# Mutating a helical minibinder against a DUF2867 protein

The target is a DUF2867 domain-containing protein from Pseudomonadota, or possibly one domain of it. Its site is a largely helical, hydrophobic surface bordered by arginines and loops.

Target sequence: MDLDRLYLPHWQFSEHHQRLIDAPAAAVLDAVEDLLRFDDPLVRAFLVLREAPGRLAGLLGRRNDLAGRPRFGLHEFTRLERRADQAIAYGLVGRFWRADFALERIADGEHFRCYDQPGVAKLVLCFRCTPSASGTLLHTETRVFCPDRASRLRFTPYWLAIRPVSGLIRRRLLAGIERRLG

The binder has 65 residues, with two helices facing the site.

Starting sequence: SLLDMSREELRAMMLAMLRFFVRNIYLGEDDGEDDEAAEAKMEAMLEILEEMAEEILDRVLEEEQ

Backbone model:
């Protein structure tokens, strides 16, 4: 069973990208883990811009939940599971439409899978390798499930607004893996 | 690698996202202001943030070299 299906069997939103990498699958997945830890200047730029309105409002004396908080980063993801050279999955739970993301602390894959509280979005970021004649076909898929209708309605405009940025970041990551290994 | 995106395309993407967040996440709450006051506040914030976005974009393009 695929990891994204195991951890998120139902979803309303998804995004898929793929790229052929001339390298063994284990090396590809190791590179994914390494590059997800890398402080990518483009990702950093978008996160700075995403948080800037709230931080500016805080400087002007408006109360908000971002004042004094560290910037959101990829370190907030929970590593759900890695299956050797086949796949790896990461999870995140929160209210992504909020200025502060309102992230829930998720300990591991079992906690993520069993998390059923309303008022959130559950996200799985999965990387999967399939064999190809000239290397490894690396797939990445993001799936998002909102357990309740109110959360789905709040998340929908956010998803539509961030989709071009998310797509660019994903394609850039895959290109970076190919460049690193090729 | 910016996957052959021009500076103008990346700028447009950044500004669209910024406008969404200002309008819908940070200033979407009704604080009792009329539509003219709310619009003026949004315009003032956007002017500051668009200048910030230009500086950030220039740095990203420099770091990509």

All structures and outcomes here are computed, so every statement about binding is a prediction, not a measurement. Each round mutates the working design, the best so far, and is compared with it. Mutations always refer to the binder.

## Round 1: S1W + L10W + M13Y

Predicted affinity decreases sharply with S1W + L10W + M13Y. In the starting design, S1 makes a backbone hydrogen bond to target R172, while L10 and M13 of the first helix lean on target F46. M13 also reaches target P164, V165 and L168. The variant cannot be placed reliably, so crowding by the new rings is only a guess.

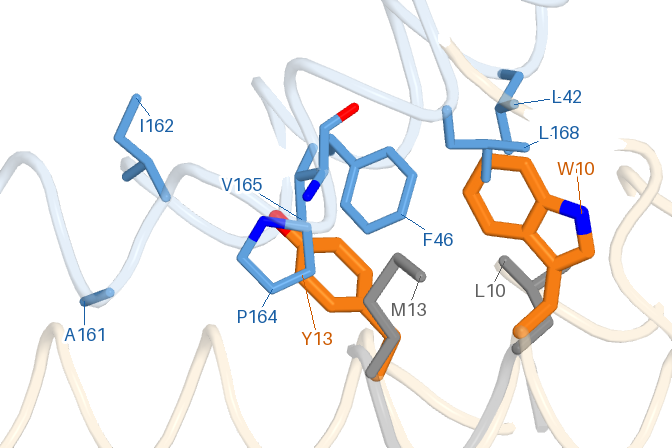
M13Y and L10W laid onto the earlier pose near target F46 and V165, with old side chains gray, new ones orange and target residues blue. The close-ups each come from a single predicted structure, whose polar contacts are dashed; a bond that most other predictions lack is treated as absent in the text.

## Round 2: M17D

M17D alone makes the modelled interaction much weaker. The methionine, in the first helix, lies against target F46 and V165. No dependable pose emerges for the aspartate, but the likely problem is a short, charged side chain losing its water on a greasy surface.

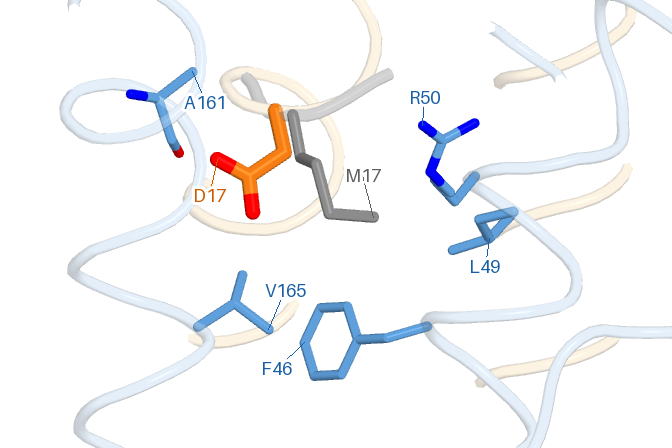
M17D laid onto the earlier pose, beside target F46, L49, R50 and V165.

## Round 3: L3Q + E63I

L3Q + E63I scores below the working design. L3, in the N-terminal loop, rests against target R171. E63, at the end of the second helix, touches target P41 and forms a salt bridge with R44. Isoleucine cannot supply that charge, though the pose is uncertain and either mutation could be responsible.

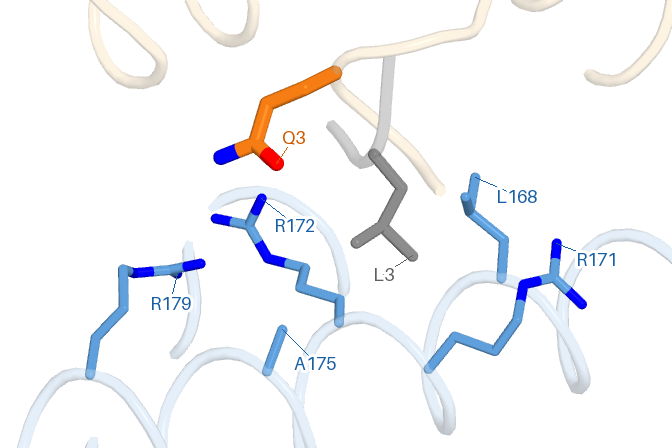
L3Q with target L168, R171 and R172.

## Round 4: M13Q + K41V + E63H

Computed binding goes down steeply with M13Q + K41V + E63H. Removing the second helix's K41 should relieve repulsion from target R62. However, Q13 brings a polar amide to the patch around target V165, and H63 gives up the acid that pairs with target R44. Without a trustworthy pose, I cannot separate these effects.

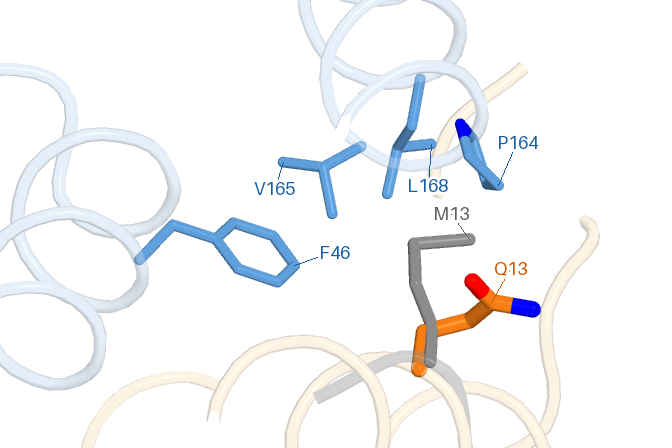
M13Q laid onto the earlier pose, among target F46, P164, V165 and L168.

## Round 5: S1Y + M13V + A53I

S1Y + M13V + A53I is predicted to diminish binding. Valine is hydrophobic but lacks the reach of M13, and isoleucine adds bulk where the second helix's A53 only grazes target L49. Y1 puts a ring on the residue that bonds to target R172. Again the placement is unreliable, and the starting sequence remains the working design.

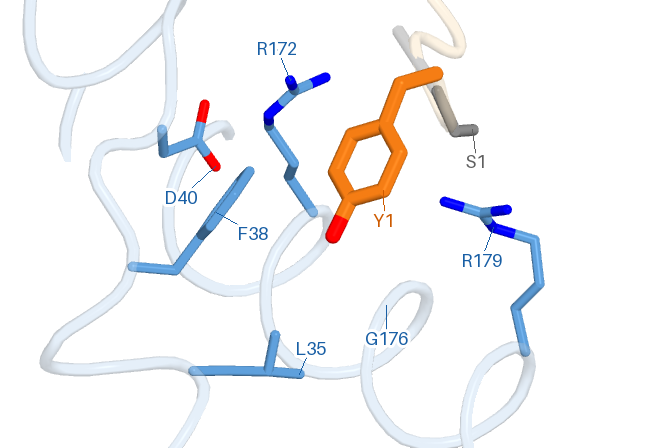
S1Y near target F38, R172 and R179.

## Round 6: A16R

With A16R, predicted affinity increases greatly, and the mutation is carried forward. Neither alanine nor arginine holds a steady target contact from this first-helix position, so direct contacts do not explain the gain.

Elsewhere, binder L2 settles against target R172, A175 and G176, and K41 is no longer close to target R62. The S1 hydrogen bond and the L3 contact with target R171 disappear.

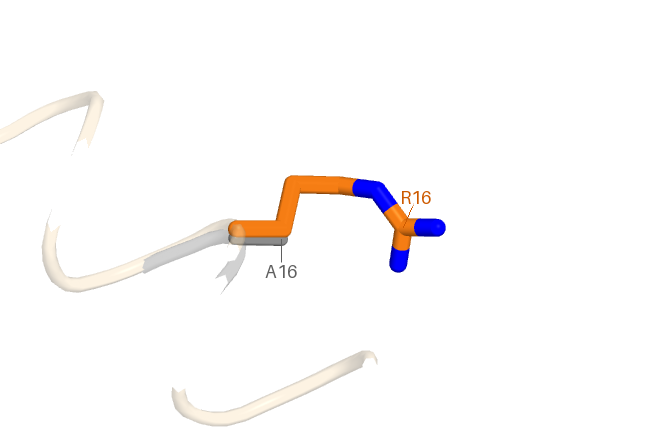
A16R, with no target residue close enough to be drawn.

## Round 7: M5V + N24E + D34S

The modelled interaction gets stronger with M5V + N24E + D34S, and all three are kept. N24 has no stable partner, whereas E24 extends from the first helix to target W97 and R98, where an acid plausibly suits the positive surroundings. V5 retains only a light touch on target L168, and loop position 34 stays free of steady contacts.

Binder R16 now hydrogen-bonds to the backbone of target L160 and lies against A161, while L2 loses some contacts. No single mutation can take the credit.

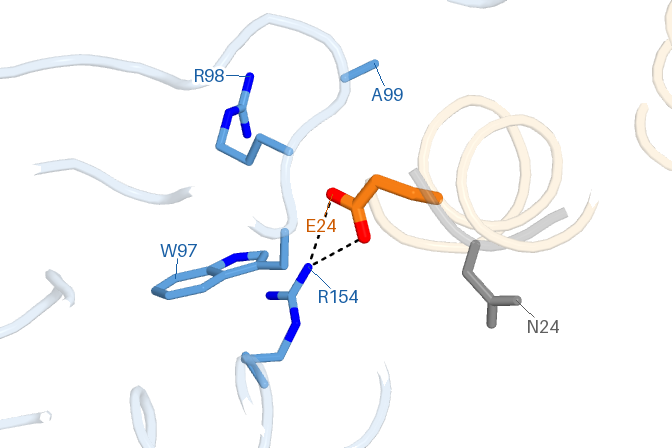
N24E with target W97, R98, A99 and R154.

## Round 8: M13Y + A53G

M13Y + A53G scores far below the working design. Y13 keeps the methionine's contacts with target F46 and P164 and adds V165 and L168, so a longer contact list is no guarantee. G53 loosens the alanine's hold on target L49, while binder M14 loses target F46 and M52 loses target A52. Glycine may destabilize the second helix, or the ring may displace its neighbours.

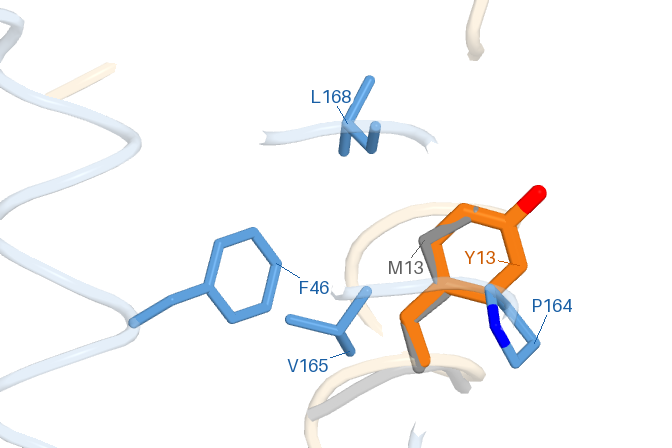
M13Y against target F46, P164, V165 and L168.

## Round 9: D30P + D31Q

Computed binding goes up with D30P + D31Q, which becomes the working design. Both lie in the loop between the helices. P30 brushes target R62, and Q31 lies against that arginine in place of the salt bridge made by D31.

Binder E33 takes over the bridge, and E29 adds a backbone hydrogen bond to the same arginine. Proline may stiffen the loop in a useful shape, although it is not tested alone.

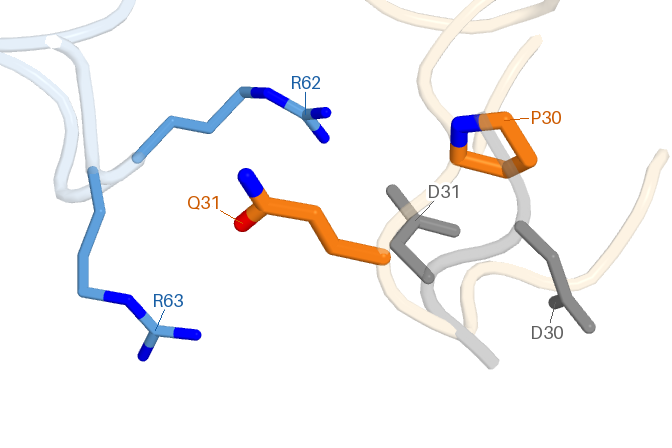
D31Q and D30P beside target R62 and R63.

## Round 10: F20I

Predicted affinity decreases with F20I. From the first helix, the phenylalanine spans target W97, P157, Y158 and A161, but isoleucine reaches only A161. Hydrophobicity alone is apparently insufficient: a broad ring seems to fit this aromatic corner better than a short, branched chain.

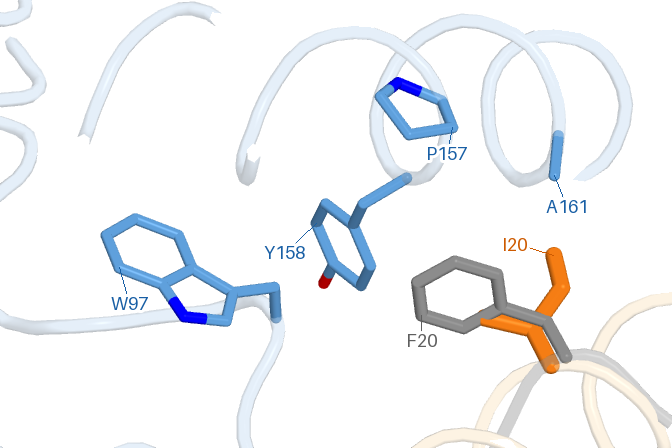
F20I among target W97, P157, Y158 and A161.

## Round 11: L10F + E33L + L49Y

L10F + E33L + L49Y is predicted to diminish binding substantially. F10 keeps target L42 but trades F46 for L168, and L33 forfeits the salt bridge to target R62. In the second helix, Y49 retains target A52, P53 and L56 and adds a hydrogen bond to the P53 backbone.

Binder M13 also loses target F46, and F20 loses target W97. The new bond evidently does not offset the combined changes.

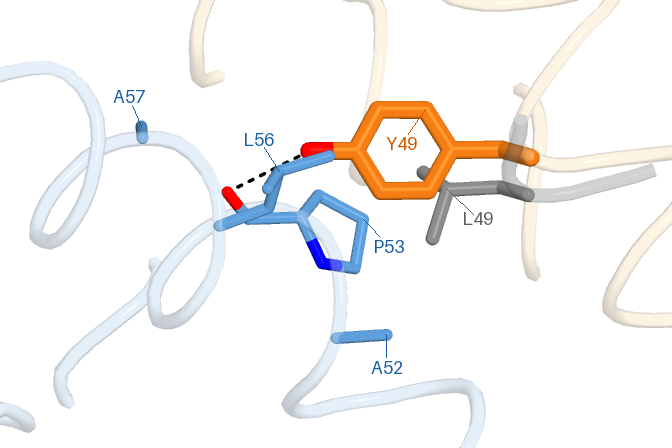
L49Y against target A52, P53, L56 and A57.

## Round 12: S1N + M14F + L18V

S1N + M14F + L18V scores above the working design and replaces it. In the first helix, F14 keeps the methionine's contacts with target F46 and L49 and extends to A45 and V165. One turn along, V18 holds target L49 but lets go of P53. N1 just skims target R179.

Binder M17 gains target I162, and L3 and V5 gain L168, while L10 and M13 lose F46. The smaller valine may make room for the ring, but that is an inference.

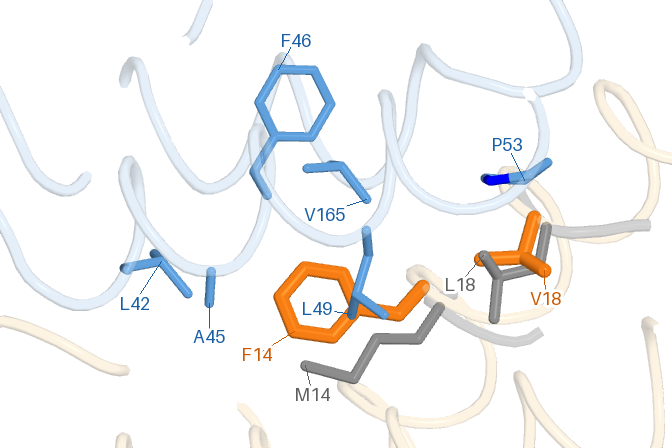
M14F and L18V with target A45, F46, L49, P53 and V165.

## Round 13: F14M + G28W + E29W

The modelled interaction gets weaker with F14M + G28W + E29W. M14 touches the same target residues as F14, so its contacts do not explain the decline. W28 reaches target R62 and R98, and W29 also leans on R62, but E29's backbone hydrogen bond to R62 and salt bridge to R98 are gone. Binder I25 and Y26 lose target R62 too, suggesting that the tryptophans disrupt an existing network.

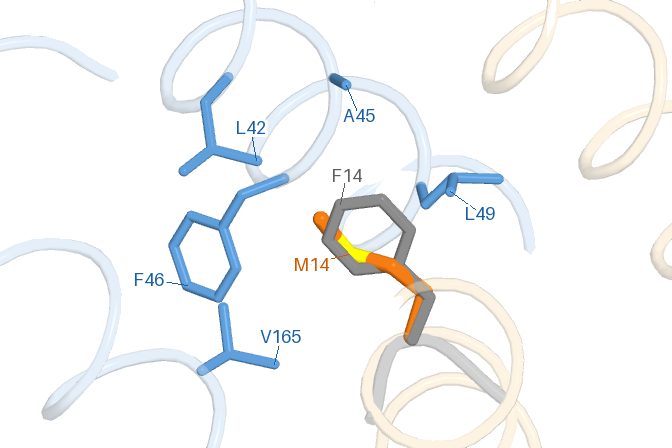
F14M beside target A45, F46, L49 and V165.

## Round 14: R16L + Y26H + E63P

Computed binding goes down markedly with R16L + Y26H + E63P. L16 still touches target A161 but loses the hydrogen bond to the L160 backbone. H26 drops the tyrosine's contact with target R62, and P63 abandons target P41 and the R44 salt bridge. Each mutation removes something, and proline may also fray the helix end.

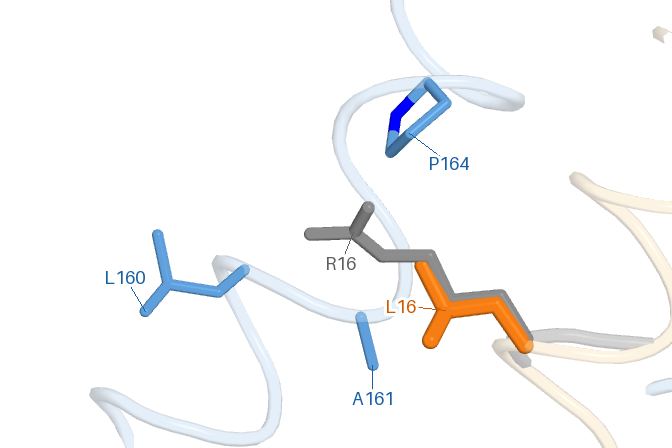
R16L near target L160, A161 and P164.

## Round 15: M17P + E24D + E63D

M17P + E24D + E63D scores far below the working design. M17 sits among target F46, L49, R50 and I162, and proline would both remove that long side chain and strain the first helix. The aspartates keep their charge but shorten the reach toward target R154 and R44, the partners of E24 and E63. The pose is too uncertain to confirm any of this.

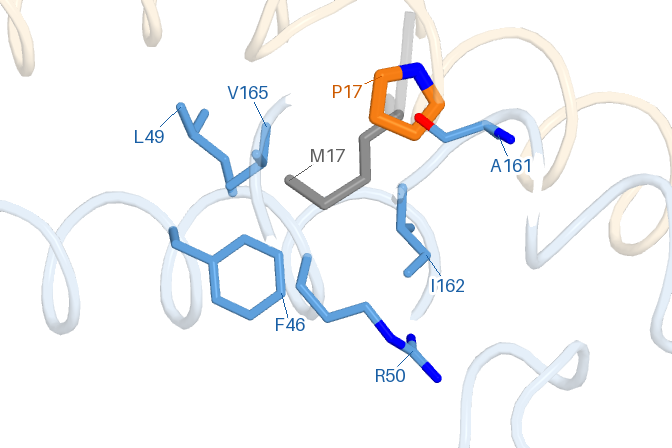
M17P laid onto the earlier pose, near target F46, L49, R50 and I162.

## Round 16: E24D

On its own, E24D is predicted to diminish binding. Glutamate rests against target W97 and forms a salt bridge with R154. Aspartate, one methylene shorter, only grazes target W97, R98 and A99 and loses the bridge. Binder E29 and Q31 also lose hydrogen bonds to target R62 and R63. With the charge unchanged, length is the likely issue.

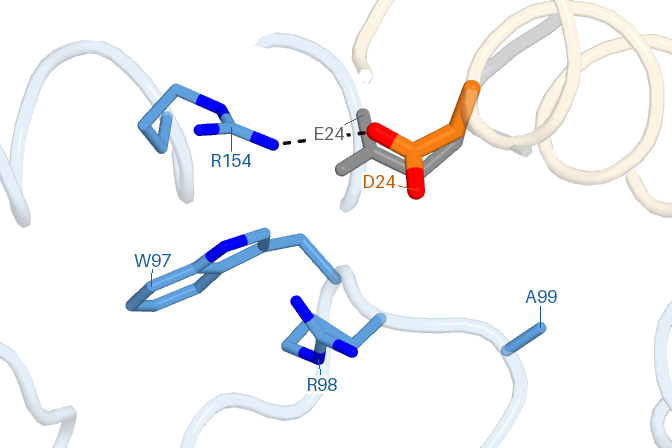
E24D with target W97, R98, A99 and R154.

## The resulting design

The best design is the one from round 12, carrying S1N + M5V + M14F + A16R + L18V + N24E + D30P + D31Q + D34S. It scores far above the starting design, and its interface is predicted with confidence.

Final sequence: NLLDVSREELRAMFLRMVRFFVREIYLGEPQGESDEAAEAKMEAMLEILEEMAEEILDRVLEEEQ

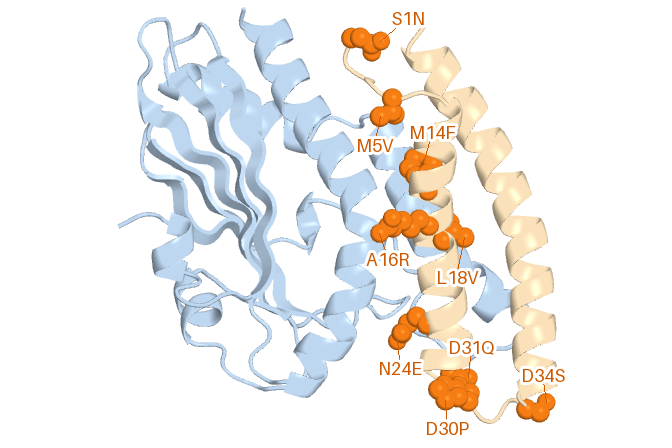
The whole final complex, with the target pale blue, the binder pale orange and side chains that differ from the start as orange spheres.

## What this target wants from a binder

The predictions favor a hydrophobic first helix, with binder M13, F14 and M17 covering the surface around target F46, L49 and V165, and F20 and F21 reaching target W97 and Y158. Single mutations support methionine over aspartate at 17 and phenylalanine over isoleucine at 20. Every replacement of M13 scores lower, though always in combination. From the second helix, M45, L49 and I56 add nonpolar cover along the target helix from A45 to L60.

Around the edge, the models favor long, charged side chains. Binder R16 brings the largest predicted gain and later bonds to the target L160 backbone. Binder E24 pairs with target R154, E29 with R98, E33 with R62, E63 with R44 and E64 with R172. Only at 24 is the preference for glutamate tested in isolation.

The predictions argue against putting an acid in the hydrophobic centre, shrinking F20 or shortening E24. Less certainly, they disfavor proline or glycine substitutions within the helices, and exchanging salt-bridging glutamates for bulky hydrophobic residues.